Designing a minibinder against an NlpC/P60 family protein

The target is an NlpC/P60 family protein from Aestuariibius insulae.

Target sequence: MWTADYIGWPFAEGGRSRAGIDCLGLYLLLNRERLGSTLPDLACTRAQAVRRRLVDAERAHWQAVDPVRIREGDLILMQAAGHLAHVGYAVDAVWMLHIEDDLGSRMARHGEHPIVSRIEGIYRYAA

Starting binder sequence: NKKKKKKKKKALKEIFREIVEYFKENEPTEEEAYILFRAFEIAVEVVLGETPLEKFRKLYKKAAKNKKLADLVDRILELLEEVVKSQ

Computed backbone of the complex, before any changes:
């Protein structure tokens, strides 16, 4: 089960490795390691409003996805405190992998409370 | 307040660390991994006061068939009981 390799990673704002990673970093790393996709970094090296960058990038490459069609590698955009965005990696129709705080990276069900009520949109990259 | 939030966060860190160690030391089946992912989800809800502890006890019944998994889930239950009592 491949997801076990990505559980328990430490949080670091702007981090992009196993030594410390943030929500966007984990999403990008999983696309690279799982799907062989090197996606453009939607934010600089610091946590910023990912929502704004998705809106700008949507004009070129990111397609909105109906939740019933979610699949591995889709980006799950969620609300976070203080008008910030949070990002999760879709694992399958039920689960996502994400890291939100210093508890560490973990699995959560994207179709259930409290995750489902936080979702602002689901997106898929089209090169 | 800050002291209660810090205590809840510490409890969740300990629970999660135990789960991660179980994955490192064992090769859980998909069913066992599902129980562990669900255990952490429910633990968060219980610690935050969003869900009664009884929801976690139902998961414990599912884990009882595997001794190592049942022992881990029982340790998590004990931690949750302490948090609930201190609320």
């Amino acid at each position: 089960m491949w997801t076990a390799d990505y559980i328990g990673w430490p949080f670091a704002e702007g981090g992009r490795s196993r030594a410390g990673i943030d929500c966007l970093g984990l999403y990008l790393l999983l696309n690279r390691e799982r799907l062989g996709s090197t996606l453009p970094d939607l934010a600089c090296t610091r946590a910023q409003a990912v929502r704004r960058r998705l809106v700008d990038a949507e004009r070129a490459h990111w397609q909105a996805v109906d939740p019933v069609r979610i699949r591995e590698g889709d980006l799950i955009l969620m609300q976070a405190a203080g008008h910030l965005a949070h990002v999760g990696y879709a694992v399958d129709a039920v689960w996502m992998l994400h890291i939100e705080d210093d508890l560490g990276s973990r699995m959560a069900r994207h179709g259930e409370h409290p995750i489902v009520s936080r979702i602002e949109g689901i997106y898929r990259y089209a090169a | 307040n800050k002291k209660k939030k810090k205590k809840k966060k510490k409890a969740l860190k300990e629970i999660f660390r135990e789960i991660v160690e179980y994955f490192k030391e064992n090769e859980p089946t998909e069913e066992e991994a599902y129980i562990l992912f669900r255990a952490f989800e429910i633990a968060v809800e219980v610690v935050l006061g969003e869900t009664p502890l009884e929801k976690f006890r139902k998961l414990y019944k599912k884990a009882a068939k595997n001794k190592k998994l049942a022992d881990l889930v029982d340790r998590i239950l004990e931690l949750l009981e302490e948090v609930v009592k201190s609320q």

All structures and binding changes described here are computational predictions, and none has been confirmed by measurement.

The first candidate changes R to E at position 38, in the binder's second helix. As long as this substitution is included, the binder is predicted to outbind the starting design. R38 lies against the target's W95 and R109, putting two positive charges close together. E38 gives up the W95 contact but forms a salt bridge with R109, so the gain probably comes from turning repulsion into attraction. This candidate becomes the current lead.

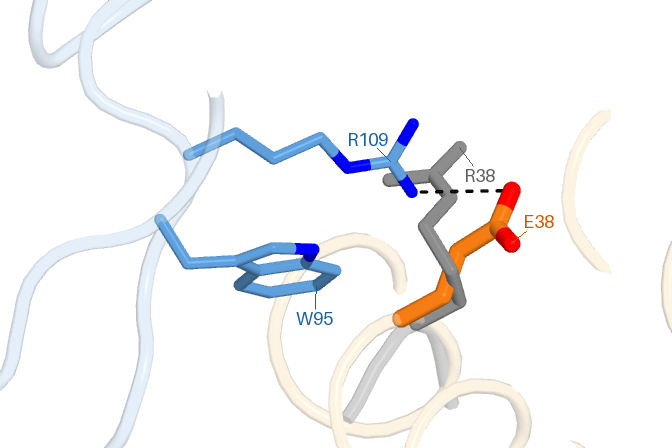
R to E at position 38, with target residues W95 and R109; the old side chain is gray, the new one orange and the target's residues blue. Here and below, any dashes link polar atoms that lie close in one sampled model; the description keeps to bonds found in a majority of the models.

Changing Y to Q at position 34, also in the second helix, seems to diminish predicted affinity. The binder's Y34 rests against the target's M1 and W95, hydrophobic partners that suit an aromatic ring. The glutamine variant cannot be placed reliably, so its contacts are unknown, and the lost ring is only a possible cause. The lead keeps Y34.

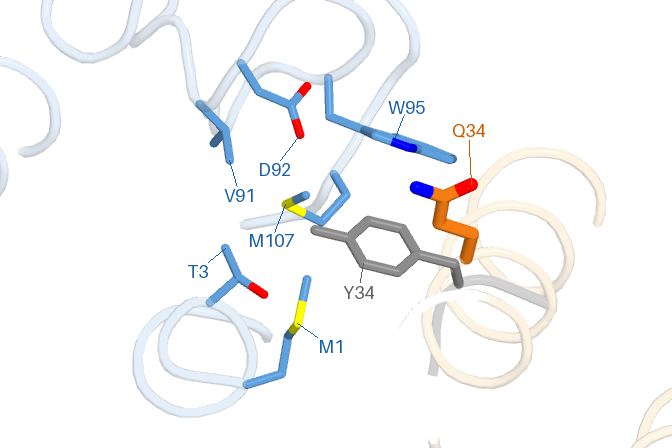
Y to Q at position 34, with target residues including M1, W95 and M107.

For F to K at position 23, in the binder's first helix, the prediction is a decline from the current lead. Both side chains touch the target's A4, so the contacts alone do not explain it. A flexible, charged lysine may cover alanine's methyl group less well than a flat ring does. F23 stays.

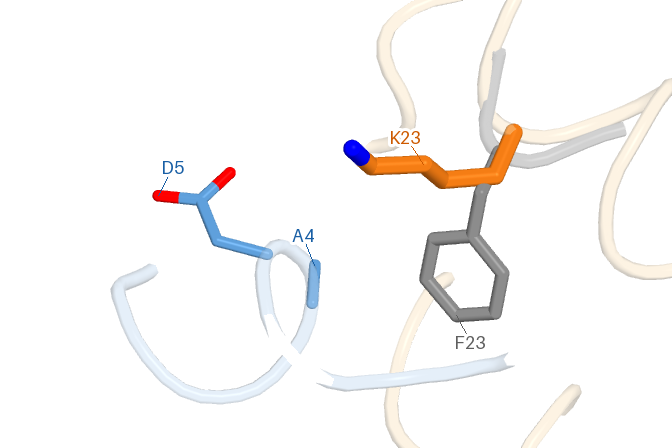
F to K at position 23, with target residues A4 and D5.

With F to V at position 40, in the second helix, predicted affinity improves greatly over the current lead. Valine meets the target's R106, just as phenylalanine does. The differences lie elsewhere: the binder's E41 gains contact with the target's A108, and the binder's V44 reaches R106. A smaller side chain may let the helix settle more closely. That apparently outweighs losing the salt bridge from binder K13 to target D102 and bringing binder K55 near the like-charged target R109. V40 joins E38 in the lead.

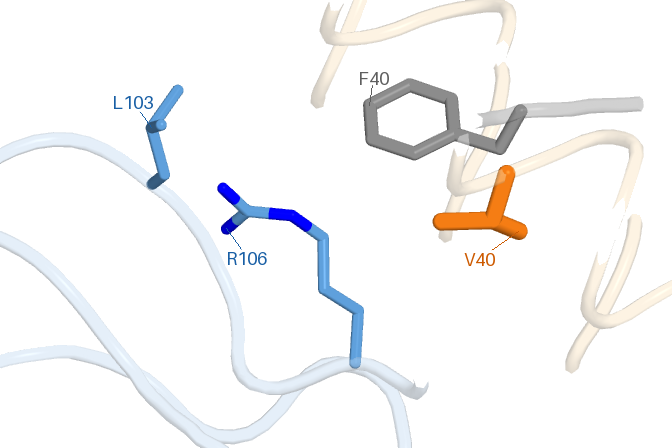
F to V at position 40, with target residues L103 and R106.

The next candidate, E to D at position 30, is compared with the current lead, and its predicted binding is judged far worse. E30, in the binder's second helix, only grazes the target's M1, whereas the shorter aspartate sits against it. The charge is unchanged, and the added contact does not explain so large a drop. The lead retains E30.

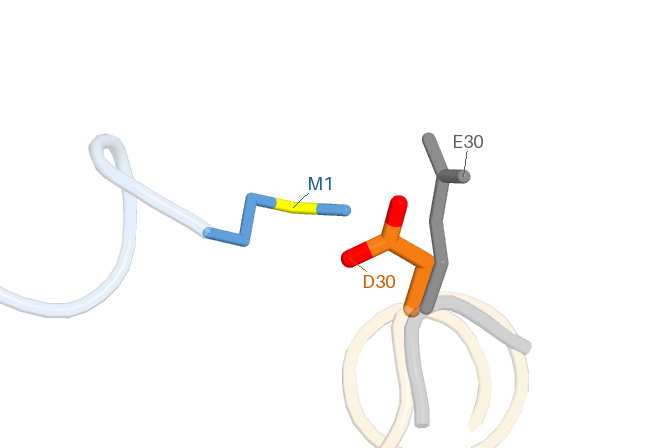
E to D at position 30, with target residue M1.

As long as it carries K to N at position 9, the binder is expected to underperform the current lead. K9, in the first helix, forms a salt bridge with D102 in a target loop. Asparagine is shorter and neutral, and merely brushes the target's D102 and L103. Losing the charge pair is the likely cost, and K9 is kept.

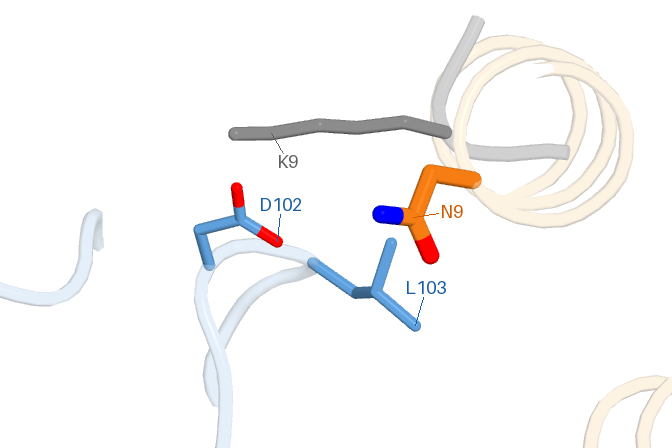
K to N at position 9, with target residues D102 and L103.

Changing F to I at position 23 seems to diminish predicted affinity sharply. Isoleucine still touches the target's A4, and the binder's K55 moves away from the target's R109, neither of which accounts for the loss. Since lysine also falls short here, the position may need the shape of the aromatic ring, with hydrophobicity alone being insufficient. F23 remains.

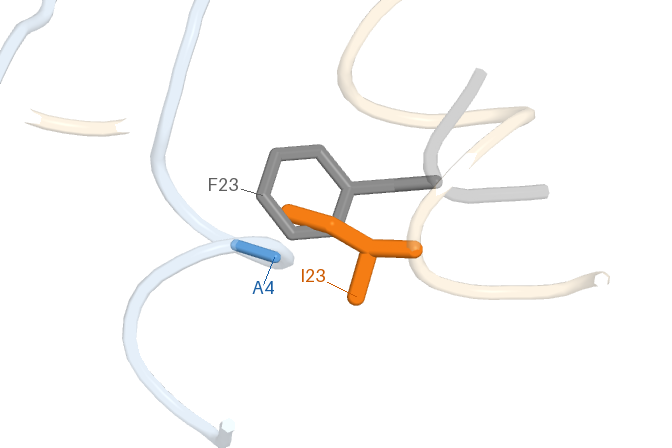
F to I at position 23, with target residue A4.

For Y to L at position 34, the computed result is a steep decline from the current lead. Tyrosine spans the target's M1 and W95, while leucine reaches only W95. Together with the glutamine result, this suggests that the site benefits from a long aromatic side chain able to cover both. Y34 is retained.

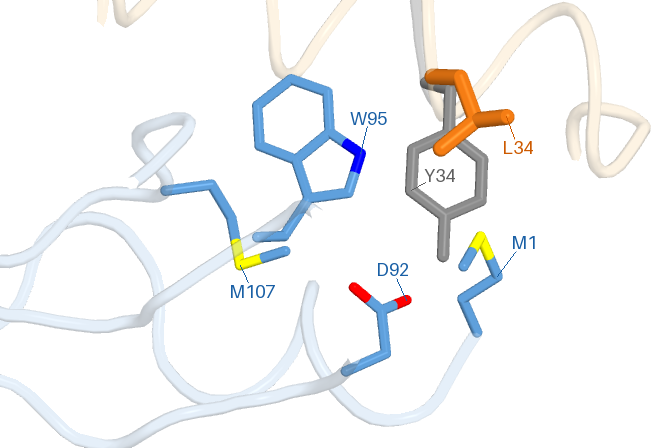
Y to L at position 34, with target residues including M1 and W95.

With E to V at position 41, in the second helix, predicted affinity falls far below that of the current lead. The binder's E41 lies against the target's A108 and R109, forming both a salt bridge with R109 and a hydrogen bond to its backbone. Valine's side chain can make neither and touches the target's W95 instead. The binder's E38 and V44 also lose packing against target R109 and R106, respectively, although binder V20 gains contact with target I7. The glutamate looks like an anchor for this helix, and it stays.

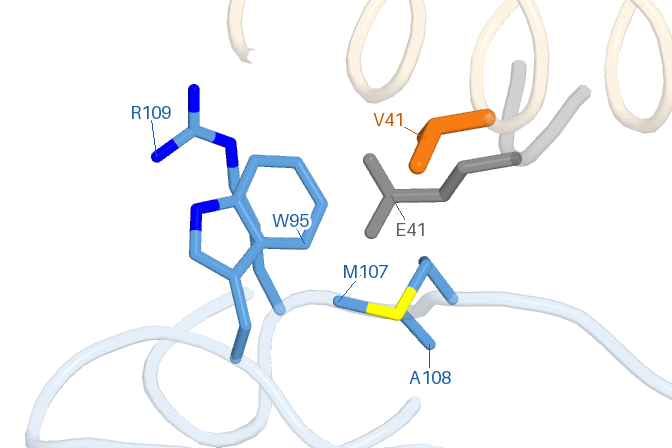
E to V at position 41, with target residues W95, M107, A108 and R109.

When F to M at position 37 is set against the current lead, its modelled binding is judged much worse. From the binder's second helix, F37 contacts the target's M1, T3, A4, W95 and M107. Methionine keeps M1, W95 and M107 but lets go of T3 and A4 in a target helix. A flexible chain probably fills this site less well than a ring, and new contact between binder E41 and target W95 does not compensate. The lead is unchanged.

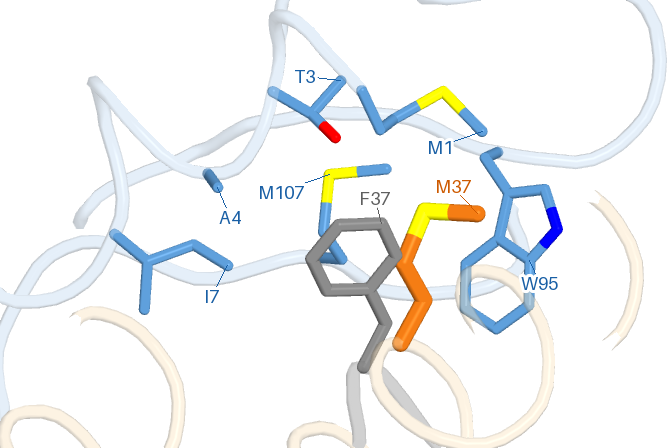
F to M at position 37, with target residues M1, T3, A4, I7, W95 and M107.

As long as V to M at position 20 is included, the binder is predicted to underperform the current lead by a wide margin. V20, in the first helix, makes only glancing contact with the target's I7, and methionine lies more fully against it. The contacts do not explain the loss, though the longer side chain may crowd its neighbors. V20 is kept.

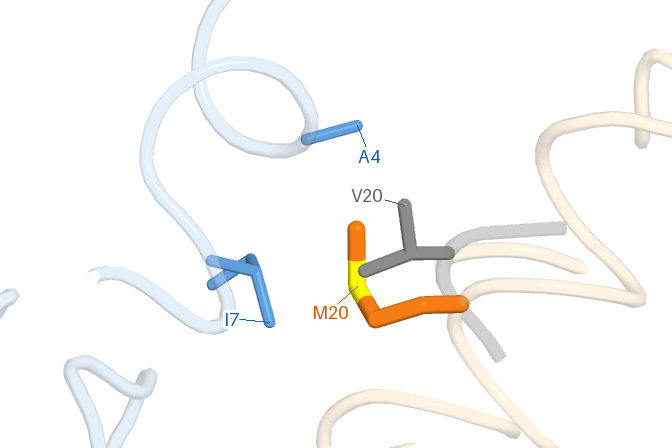
V to M at position 20, with target residues A4 and I7.

Changing L to V at position 12, in the first helix, seems to enhance predicted affinity. Leucine only skims the target's L103, whereas the smaller valine nestles against it. Less bulk may allow a better fit to this target loop. V12 is carried forward with E38 and V40.

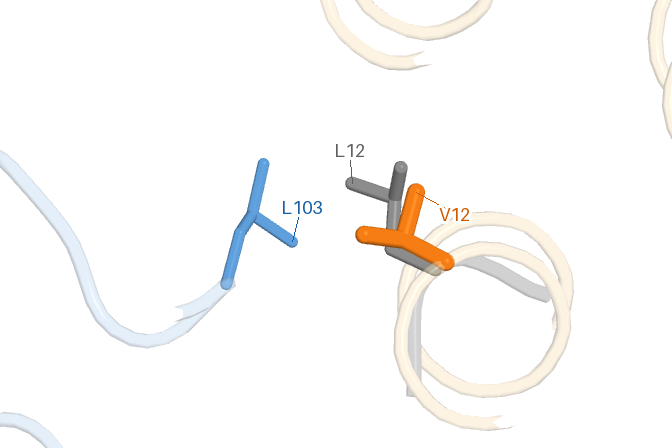
L to V at position 12, with target residue L103.

For F to H at position 37, the prediction is an improvement over the current lead. Histidine keeps phenylalanine's contacts with the target's T3, I7, W95 and M107, gives up M1 and A4, and adds a hydrogen bond to T3. Meanwhile, the binder's F16 trades target L103 for S105. A compact ring with a polar edge plausibly suits a site where threonine borders hydrophobic residues. H37 enters the lead.

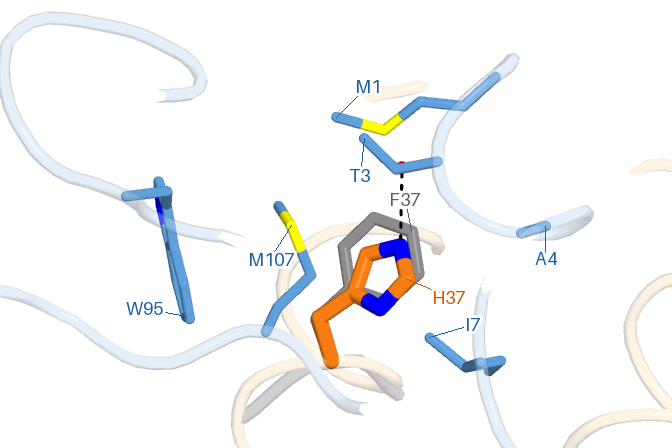
F to H at position 37, with target residues M1, T3, A4, I7, W95 and M107.

With H to W at position 37, predicted affinity drops far below that of the current lead. Tryptophan touches the same target residues plus A4, but loses the hydrogen bond to T3. Although binder F23 gains target M1, the binder's F16, V40 and E41 part from the target's S105, R106 and A108, respectively. The larger ring may be wedging the surfaces apart. H37 stays.

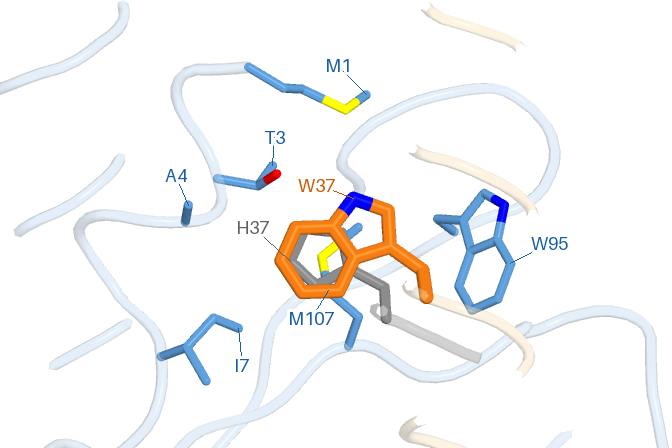
H to W at position 37, with target residues M1, T3, A4, I7, W95 and M107.

The candidate with V to A at position 12 is weighed against the current lead, and its predicted binding is judged about equivalent. Alanine still meets the target's L103, while the binder's F16 regains L103 and its H37 picks up target M1. A methyl group appears sufficient here. With no clear gain, the lead keeps V12.

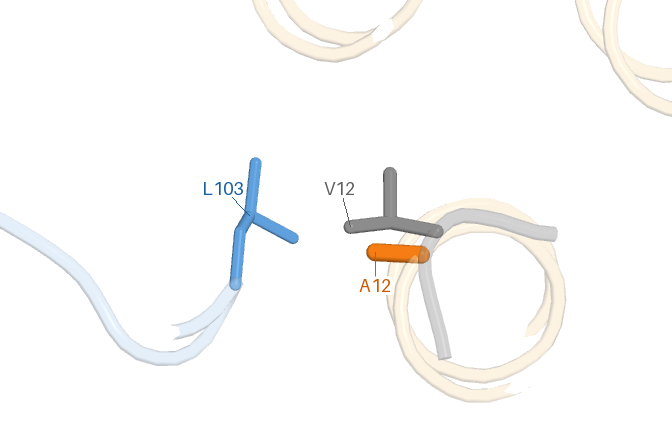
V to A at position 12, with target residue L103.

As long as it carries H to L at position 37, the binder is expected to trail the current lead badly. Leucine touches the target's M1, W95 and M107 but loses I7 and T3, along with the hydrogen bond. The binder's F16 and V40 also leave target S105 and R106, respectively. As with methionine, a side chain without a ring seems unable to span the site. H37 is retained.

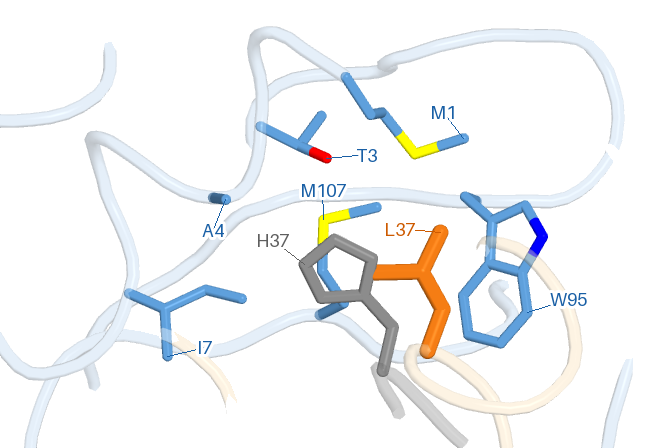
H to L at position 37, with target residues M1, T3, A4, I7, W95 and M107.

Changing V to S at position 12 seems to leave predicted affinity intact. Serine stays against the target's L103 and adds a hydrogen bond to its backbone, while the binder's F16 regains contact with L103. The new bond may only repay the cost of removing water from the hydroxyl. Valine, alanine and serine fare alike, suggesting that size matters more than polarity here. V12 remains.

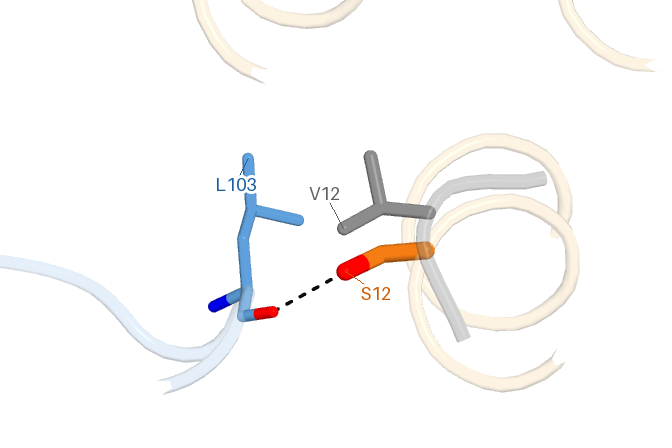
V to S at position 12, with target residue L103.

For E to P at position 41, the computed result is a large decline from the current lead. Like valine, proline touches the target's W95 and forfeits the contact with A108 and both the salt bridge and the backbone hydrogen bond to R109. The binder's E38 gains target W95, while its F16 loses target S105. Proline may also distort the helix, but the missing polar bonds are the likely cause common to both variants. E41 stays.

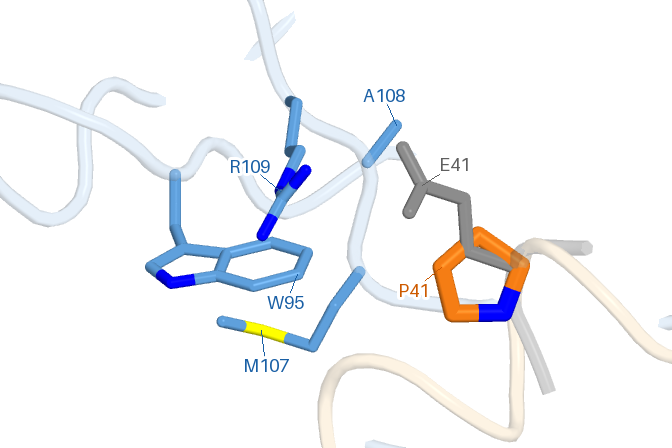
E to P at position 41, with target residues W95, M107, A108 and R109.

The best design overall combines L to V at position 12, F to H at position 37, R to E at position 38 and F to V at position 40. It is predicted to bind far better than the starting design, and its interface is modelled with confidence.

Final binder sequence: NKKKKKKKKKAVKEIFREIVEYFKENEPTEEEAYILHEAVEIAVEVVLGETPLEKFRKLYKKAAKNKKLADLVDRILELLEEVVKSQ

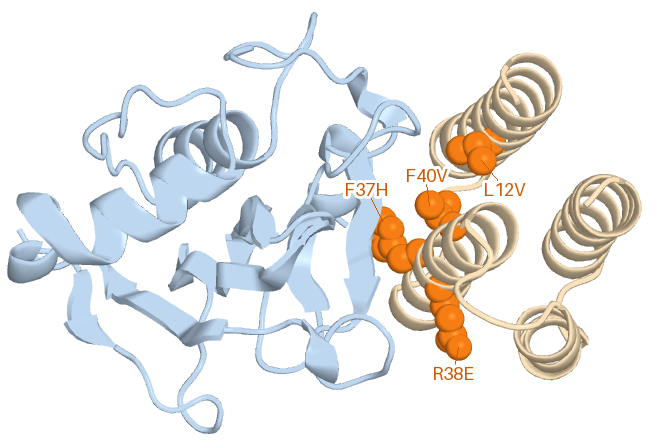
The whole final complex, with the target in pale blue, the binder in pale orange and the side chains that differ from the start as orange spheres.

The predictions favor a binder that complements this target's charges. Glutamates at binder positions 38 and 41 pair with the target's R109, with E41 also bonding to its backbone, and lysine at binder position 9 pairs with the target's D102. The binder's K55 and K62 remain near R109, but substitutions there are untested.

Around the target's M1, T3, A4, I7 and W95, the predictions favor rings of the appropriate size: phenylalanine at binder position 23, tyrosine at 34 and, at 37, a histidine that hydrogen bonds to T3. The binder's F16, never varied, spreads across the target's I7, G8 and G104 to R106. Modest side chains are favored elsewhere: valine at 40 against target R106, valine at 20 beside target I7, and valine, alanine or serine at 12 against target L103.

The models argue against a positive charge at binder position 38, losing the charges at 9 or 41, removing the rings at 23, 34 or 37, extra bulk at 12, 20, 37 or 40, and shortening the glutamate at 30. Added contact alone is a poor guide, since several substitutions touch more of the target yet lower predicted affinity.